# An antibody Fv against a bacterial thioredoxin family protein

How can one binding surface satisfy both oily and charged side chains? This site on a bacterial thioredoxin family protein has both: hydrophobic strands lie beside a loop where tryptophans sit among acidic and basic residues.

Target: MKITILGPGCARCHETHDLVLEVLAENAIEADVEFVTDRGEIDRAGITATPAVIVDERLMVLGRVPRRGEVEGWLVPGKEIDRWWTRKR

Starting antibody: VH: QITLKESGPTLVKPTQTLTLTCSFSGFSLSTPGMGVGWIRQPPGKALEWLALIWSSDNKYHTTSLKTRLTISKDTSKNQVVLTMTNMDPVDTATYYCARFGGGDGDDIYGLDIWGQGTTVTVSS VL: ELVLTQPPSVSAAPGQKVTISCSGSSSNIRYVFISWYQQLPGTAPKLLIYDNSNRPSGIPDRFSGSKSGTSATLGITGLQTGDEADYYCGTRDVVTESIVFGGGTELTVL

Predicted starting complex, target first:
Amino acid sequence: MKITILGPGCARCHETHDLVLEVLAENAIEADVEFVTDRGEIDRAGITATPAVIVDERLMVLGRVPRRGEVEGWLVPGKEIDRWWTRKR
Amino acid sequence: QITLKESGPTLVKPTQTLTLTCSFSGFSLSTPGMGVGWIRQPPGKALEWLALIWSSDNKYHTTSLKTRLTISKDTSKNQVVLTMTNMDPVDTATYYCARFGGGDGDDIYGLDIWGQGTTVTVSS
Amino acid sequence: ELVLTQPPSVSAAPGQKVTISCSGSSSNIRYVFISWYQQLPGTAPKLLIYDNSNRPSGIPDRFSGSKSGTSATLGITGLQTGDEADYYCGTRDVVTESIVFGGGTELTVL
Repeated sequence: MKITILGPGCARCHETHDLVLEVLAENAIEADVEFVTDRGEIDRAGITATPAVIVDERLMVLGRVPRRGEVEGWLVPGKEIDRWWTRKR
Repeated sequence: QITLKESGPTLVKPTQTLTLTCSFSGFSLSTPGMGVGWIRQPPGKALEWLALIWSSDNKYHTTSLKTRLTISKDTSKNQVVLTMTNMDPVDTATYYCARFGGGDGDDIYGLDIWGQGTTVTVSS
Repeated sequence: ELVLTQPPSVSAAPGQKVTISCSGSSSNIRYVFISWYQQLPGTAPKLLIYDNSNRPSGIPDRFSGSKSGTSATLGITGLQTGDEADYYCGTRDVVTESIVFGGGTELTVL
């Protein structure tokens, strides 16, 4: 599972990154987490607002800090809520 | 077998409130991650999403109609209800309910099972 | 915010292949799930493709979906007169937390 957090290092971007790491750690989930802070890379990725979170190439949130329940729904098996997306096994 | 069916009035007068009920079987909104949405289609025009309710009771509405729309569910009856206030002739359309997600294998995203639709005419 | 643009109509002869495009108004379309719906005349829409390229059970493999860059494409091979329908792409608008549809494409089989 690959998780990319994009944002130029603002407080909301760090809050988002920390929340993702907390959920992974609390649930013992292994993931490749990348924090993209370079404005040029963010622009080339086509991301138009920050913070943004991409899980396995799917955009989960754009321009706001996600709620903890949303992050759990993305990452934790059996905690899916409001399934706008699926996590492939 | 999964089915959904829309019911309600087929003719309303301008300014009246429309109430539509989606009755479904073969799945439940007690199952986490399931949703039911409402979509309309004016005669000869494109599909327009209106609202969606999740098993979590989280609700979402199209921005342009948010002040006119209310969506709710009765999990024990397998029903979802859409209410739309202040009807106008431009709201004449076929109204569909559809399930979001959750089919066999839990890998389906989108409005995977639709009702047959109900046509609502708004006329004086 | 997100607008999905489709050609108003496409046509091809029986047995041929046709493609229908779906373009997003935002580069964020790279990271969303595109679904496709078939609406036969006088009927409700039916899910044809989900997650860009997956077919629900019962959809024949002559229907295919793909997504590249800022555009999604529905492909139909071995066209049949029974394929005459309106086709809609749809996705989640992550910003507004809503569902959006394209304007629809009328397929004529000549």

All structures here are computed, and each mutation's effect is inferred from a model's assessment of the interface rather than measured. Each trial modifies the reference, the best design so far, which is initially the starting antibody. Numbering is sequential along each chain, and residues without a heavy-chain or light-chain label belong to the target.

## Trial 1

Q: Light-chain Tyr31, in CDR-L1, lies against target Ala45, Ile47, Ile54 and Leu59, while light-chain Asp51, in CDR-L2, forms a salt bridge with Arg58. What does light-chain Y31L+D51N do?

A: It gives a much poorer predicted binder. Leucine keeps Ile54 and Leu59 but loses Ile47 and Ala45, including a hydrogen bond to the Ala45 backbone. Neutral asparagine loses the salt bridge. Either loss could be responsible.

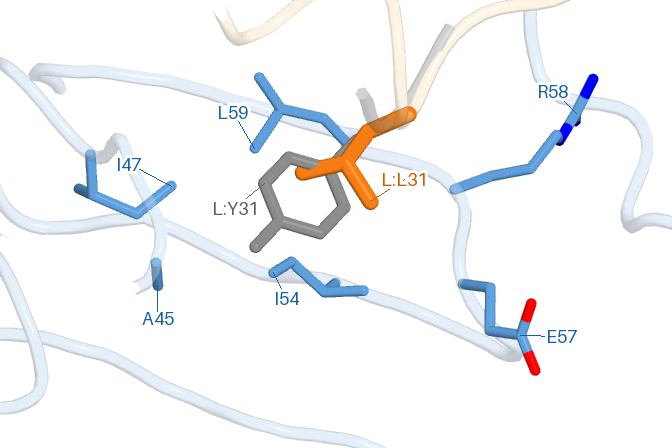
Light-chain Y31L near target Ala45, Ile47, Ile54 and Leu59, with the old side chain gray, the new one orange and target residues blue. Each close-up shows one of several predicted models, with close polar atoms joined by dashes; the discussion ignores those that don't recur across predictions.

## Trial 2

Q: Heavy-chain Tyr109, in CDR-H3, rests on target Trp85 and Thr86. How does heavy-chain Y109A fare?

A: This is a better predicted binder and becomes the reference. Alanine keeps both contacts and adds a backbone hydrogen bond to Thr86. Heavy-chain Gly101 now bonds to Arg83, and heavy-chain Asp106 reaches Lys88 and Arg89. Removing the ring probably lets the two loops settle together.

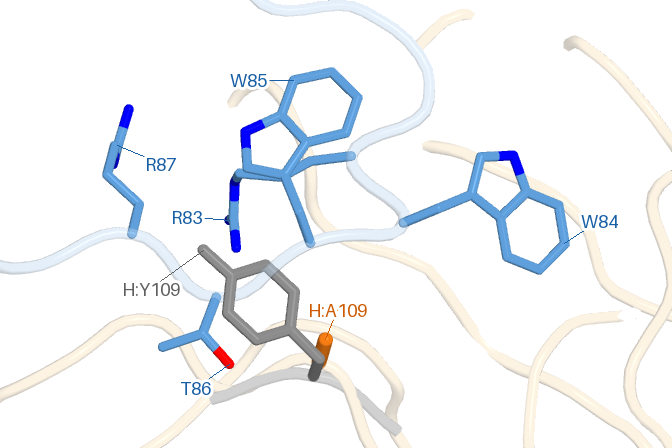
Heavy-chain Y109A beside target Trp85 and Thr86.

## Trial 3

Q: Heavy-chain Trp54, in CDR-H2, spans target Asp82, Arg83 and Trp84. What follows from heavy-chain W54Q?

A: The variant is a far poorer predicted binder. Glutamine only grazes Asp82 and Trp84, and nearby hydrogen bonds to Asp82 and Arg83 disappear. The broad indole ring likely supports this stretch as a flexible amide cannot.

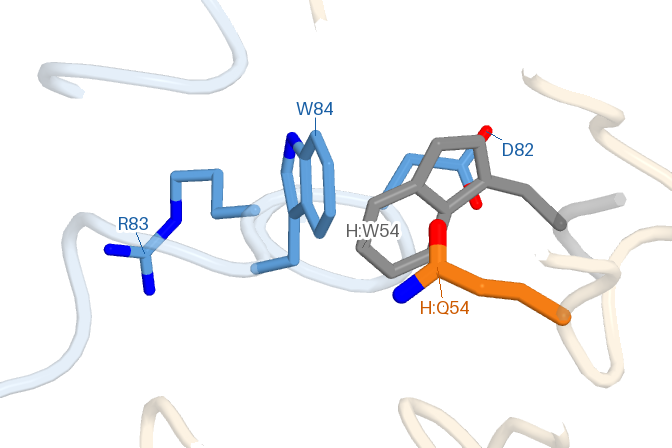
Heavy-chain W54Q with target Asp82, Arg83 and Trp84.

## Trial 4

Q: The backbone of heavy-chain Gly33, in CDR-H1, hydrogen-bonds to target Arg83, and heavy-chain Ser56 bonds to Asp82. What about heavy-chain G33Y+S56D?

A: A much poorer predicted binder results. The pose shifts, tyrosine meets Glu80 and Asp82, and heavy-chain positions 56, 58 and 60 lose their bonds to Asp82, though others form. Added bulk or repulsion between aspartates could explain it.

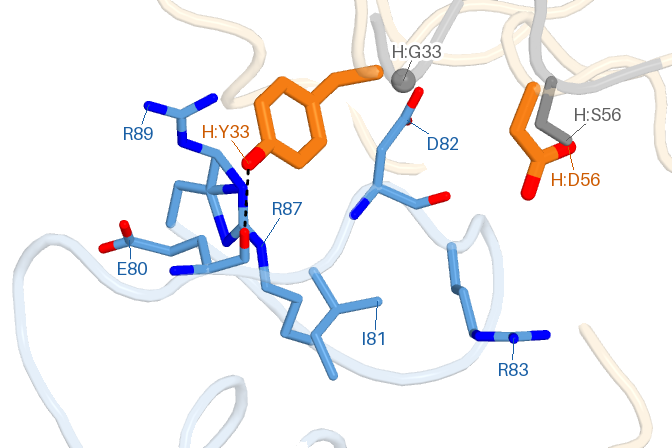
Heavy-chain G33Y+S56D near target Glu80, Asp82 and Arg83, with the old binder superimposed on the new pose.

## Trial 5

Q: In CDR-H3, heavy-chain Gly105 just brushes target Arg89, as heavy-chain Ile108 does Thr86. How does heavy-chain G105E+I108W compare?

A: It is a poorer predicted binder. Tryptophan reaches Arg83, but glutamate finds no lasting partner, and backbone bonds to Arg83 are lost. The larger side chains may disturb the loop's fit.

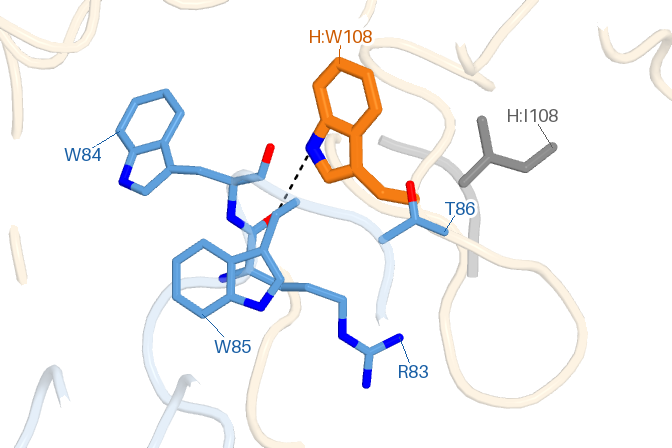
Heavy-chain I108W near target Arg83 and Thr86.

## Trial 6

Q: Light-chain Asn28, in CDR-L1, sits against target Leu59. What is the effect of light-chain N28P?

A: The result is a comparable predicted binder, so the reference stays. Proline leaves Leu59 and only skims Gly46, suggesting that the asparagine's contact contributes little.

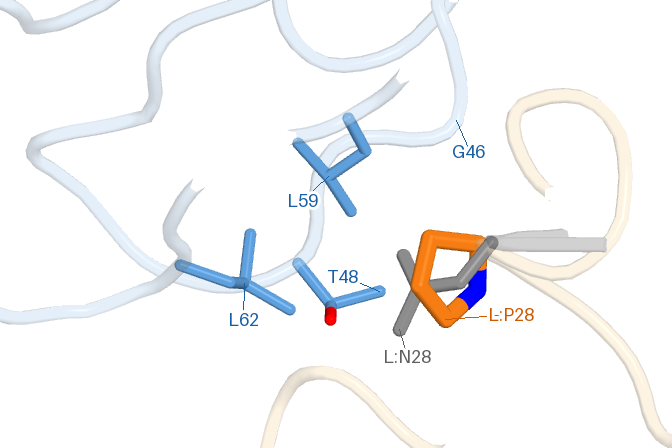
Light-chain N28P with target Gly46 and Leu59.

## Trial 7

Q: Light-chain Ser98, in CDR-L3, has no consistent contact with the target. What does light-chain S98D do?

A: It makes a poorer predicted binder. Aspartate also lacks a partner, while the heavy chain loses contacts with Arg83 and Lys88. The effect may be indirect; local contacts do not explain it.

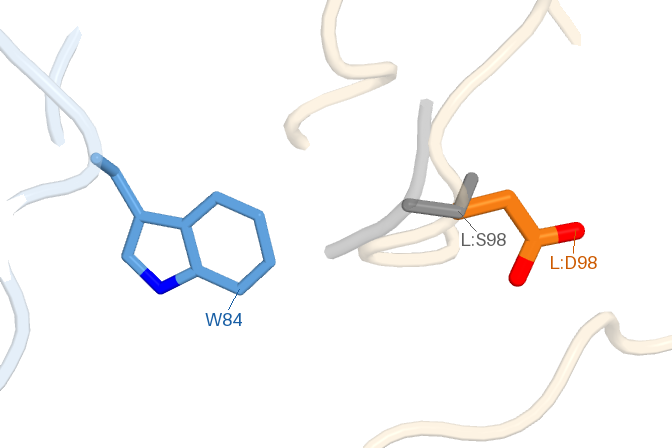
Light-chain S98D and target Trp84.

## Trial 8

Q: In the reference, light-chain Asp51 touches and hydrogen-bonds to target Thr86. How does light-chain D51L fare?

A: This is a far poorer predicted binder. Leucine scarcely reaches Thr86, and heavy-chain contacts with Arg83 and Lys88 fall away. A carboxylate probably suits these polar, basic surroundings, which also fits trial 1.

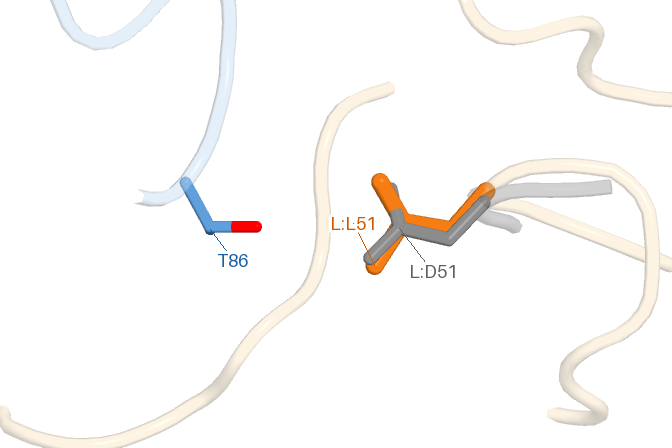
Light-chain D51L beside target Thr86.

## Trial 9

Q: Heavy-chain Tyr60, in CDR-H2, bonds to target Asp82 and touches Trp84, while light-chain Asn28 meets Leu59. What comes of heavy-chain Y60T + light-chain N28V?

A: The pair yields a better predicted binder, the new reference. Threonine keeps Trp84 but gives up the Asp82 bond, and valine stays on Leu59. Valine may suit that oily neighbour, but neither mutation is tested alone.

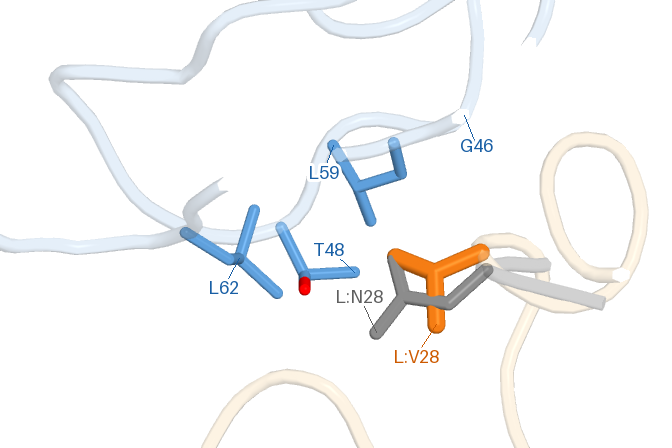
Light-chain N28V near target Thr48 and Leu59.

## Trial 10

Q: Heavy-chain Asp106 touches target Thr86 and Lys88 and bonds to the Arg89 backbone; light-chain Ile99 borders Trp84. What about heavy-chain D106E + light-chain I99L?

A: Together they make a poorer predicted binder. Leucine retains Trp84, but glutamate holds none of the aspartate's contacts. Since charge is unchanged, the acid's extra length is a plausible cause, though leucine may contribute.

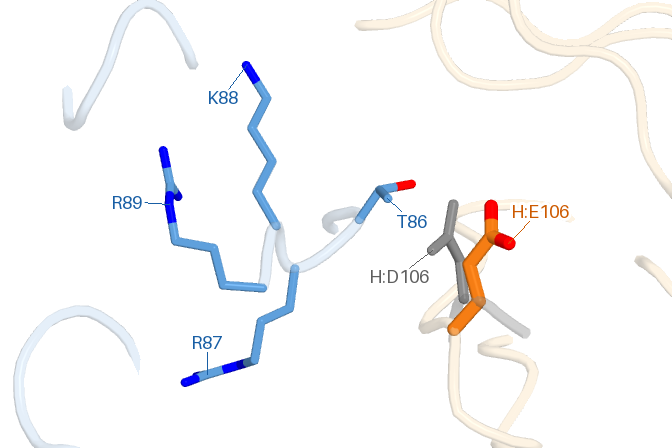
Heavy-chain D106E with target Thr86, Lys88 and Arg89.

## Trial 11

Q: Heavy-chain Trp54 covers target Asp82 through Trp84, and light-chain Val94, in CDR-L3, contacts Leu59 and Val61. What does heavy-chain W54Y + light-chain V94A do?

A: The variant is a much poorer predicted binder. It cannot be placed reliably on the target, so its contacts are unknown. Shrinking both side chains may weaken two patches at once.

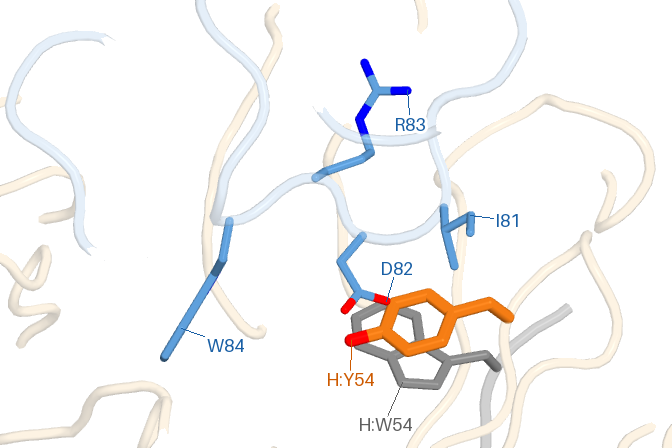
Heavy-chain W54Y with target Asp82, Arg83 and Trp84.

## Trial 12

Q: In CDR-L3, light-chain Arg92 lies against target Trp84, and light-chain Val94 against Leu59 and Val61. How does light-chain R92L+V94I compare?

A: It is about as good a predicted binder and is not kept. Leucine maintains the Trp84 contact, isoleucine trades Val61 for Met60, and light-chain Glu97 loses its salt bridge to Arg64. Contact with Trp84 apparently needs no positive charge here.

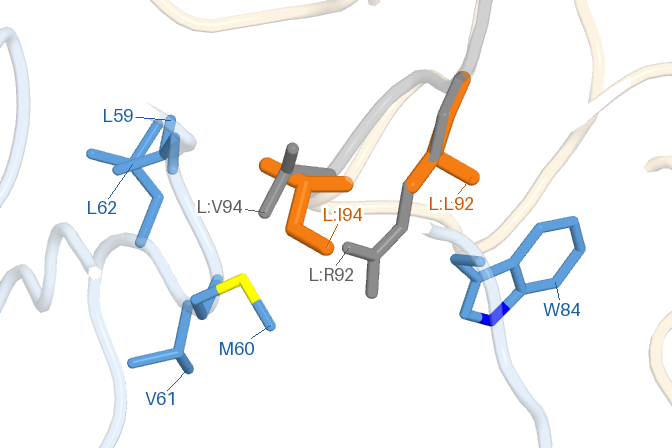
Light-chain R92L+V94I near target Leu59, Met60, Val61 and Trp84.

## Trial 13

Q: Heavy-chain Ala109 fits against target Trp85 and Thr86, and light-chain Arg92 flanks Trp84. What follows from heavy-chain A109Y + light-chain R92E?

A: A far poorer predicted binder emerges. In a shifted pose, tyrosine moves to Arg87, glutamate pairs with Arg83, and heavy-chain Trp54 loses Trp84. Trial 2 suggests that the tyrosine bears some of the cost, and the charge reversal may add to it.

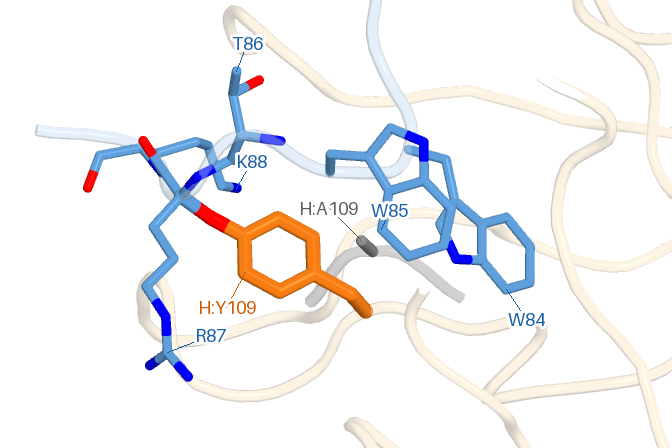
Heavy-chain A109Y beside target Trp85, Thr86 and Arg87.

## Trial 14

Q: Heavy-chain Gly101, in CDR-H3, bonds through its backbone to target Arg83. What is the effect of heavy-chain G101Y?

A: The design becomes a poorer predicted binder. Tyrosine makes only glancing contact with Arg83, the bond is lost, and heavy-chain Asp106 releases Thr86 and Arg89. The loop probably needs glycine's small size or flexibility.

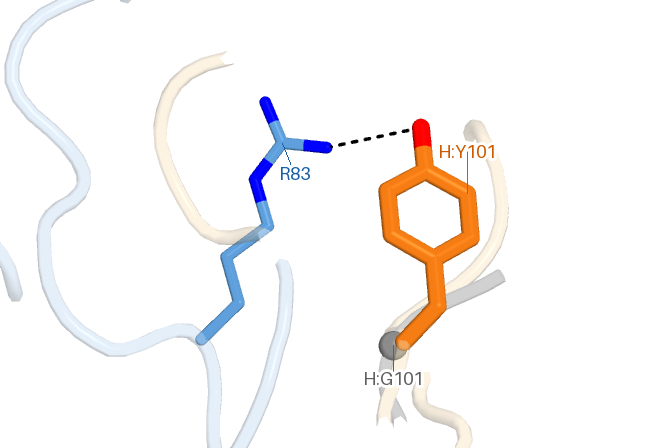
Heavy-chain G101Y and target Arg83.

## Trial 15

Q: Heavy-chain Ala109 touches target Trp85 and bonds to Thr86, while light-chain Arg92 contacts Trp84. How does heavy-chain A109D + light-chain R92Q fare?

A: It is a much poorer predicted binder. Aspartate leaves Trp85 and Thr86 for a salt bridge with Arg58, glutamine touches Trp84 and Trp85, and backbone bonds to Arg83 vanish. The new ion pair seemingly cannot offset these losses, whichever mutation causes them.

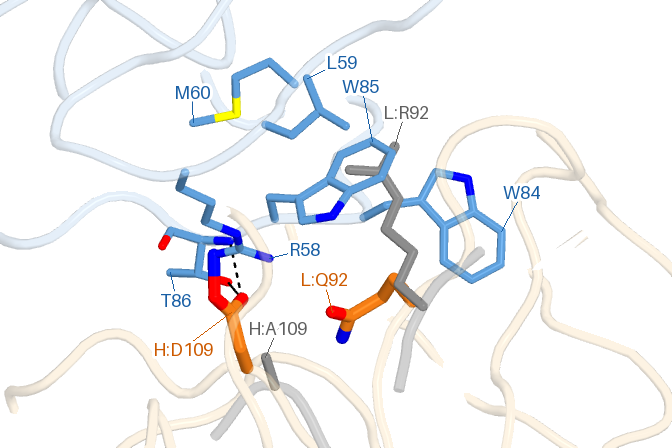
Heavy-chain A109D + light-chain R92Q with target Arg58, Trp84, Trp85 and Thr86.

## Trial 16

Q: Light-chain Phe33, in CDR-L1, leans on target Arg58, and light-chain Val95, in CDR-L3, on Leu62. What does light-chain F33D+V95Q do?

A: It gives a better predicted binder, which becomes the reference. Aspartate forms a salt bridge with Arg58 and hydrogen-bonds to Thr86, while glutamine retains Leu62. The new polar contacts are a plausible reason, although the two mutations are not separated.

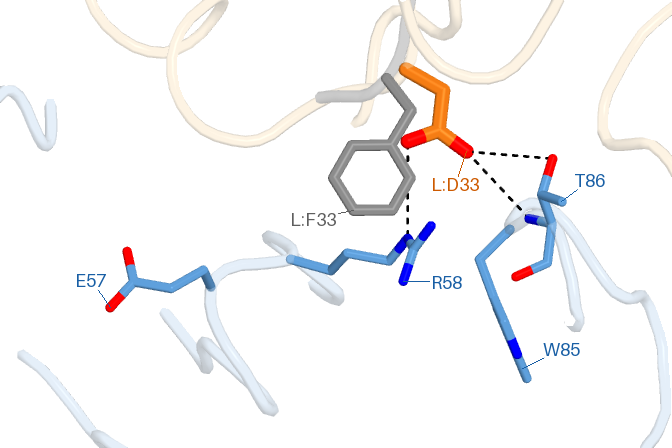
Light-chain F33D near target Arg58 and Thr86.

## What the predictions favor

The best of the series carries heavy-chain Y60T+Y109A and light-chain N28V+F33D+V95Q, and is a far better predicted binder than the start.

Final antibody: VH: QITLKESGPTLVKPTQTLTLTCSFSGFSLSTPGMGVGWIRQPPGKALEWLALIWSSDNKTHTTSLKTRLTISKDTSKNQVVLTMTNMDPVDTATYYCARFGGGDGDDIAGLDIWGQGTTVTVSS VL: ELVLTQPPSVSAAPGQKVTISCSGSSSVIRYVDISWYQQLPGTAPKLLIYDNSNRPSGIPDRFSGSKSGTSATLGITGLQTGDEADYYCGTRDVQTESIVFGGGTELTVL

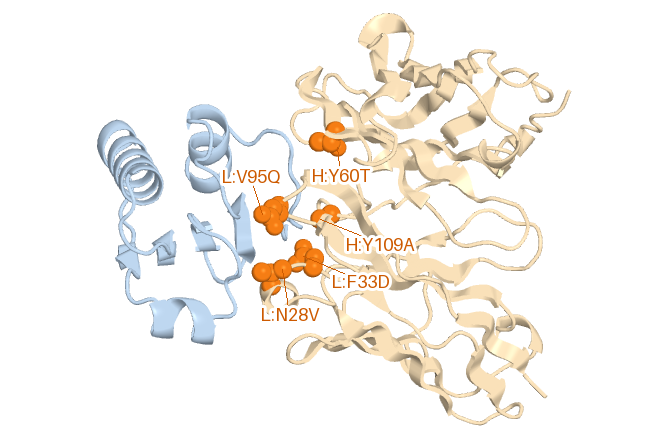
The final complex, with the target pale blue, the binder pale orange and side chains that differ from the start as orange spheres.

Along the target loop from Asp82 to Arg89, the predictions favor a broad ring at heavy-chain Trp54, with neutral hydrogen-bonding side chains nearby facing Asp82. In CDR-H3 they favor small residues at heavy-chain positions 101 and 109, whose backbones bond to the target, and apparently a short acid at heavy-chain position 106.

On the light chain, the favored design covers the hydrophobic patch around target Leu59 with tyrosine at position 31 and valines at 28 and 94. Aspartates at light-chain positions 33 and 51 meet Arg58 and Thr86.

The predictions discourage shrinking heavy-chain Trp54, crowding CDR-H3, replacing light-chain Asp51, and adding acids simply because the site is basic. A new charge appears useful only where it finds a partner while preserving the fit along the target loop.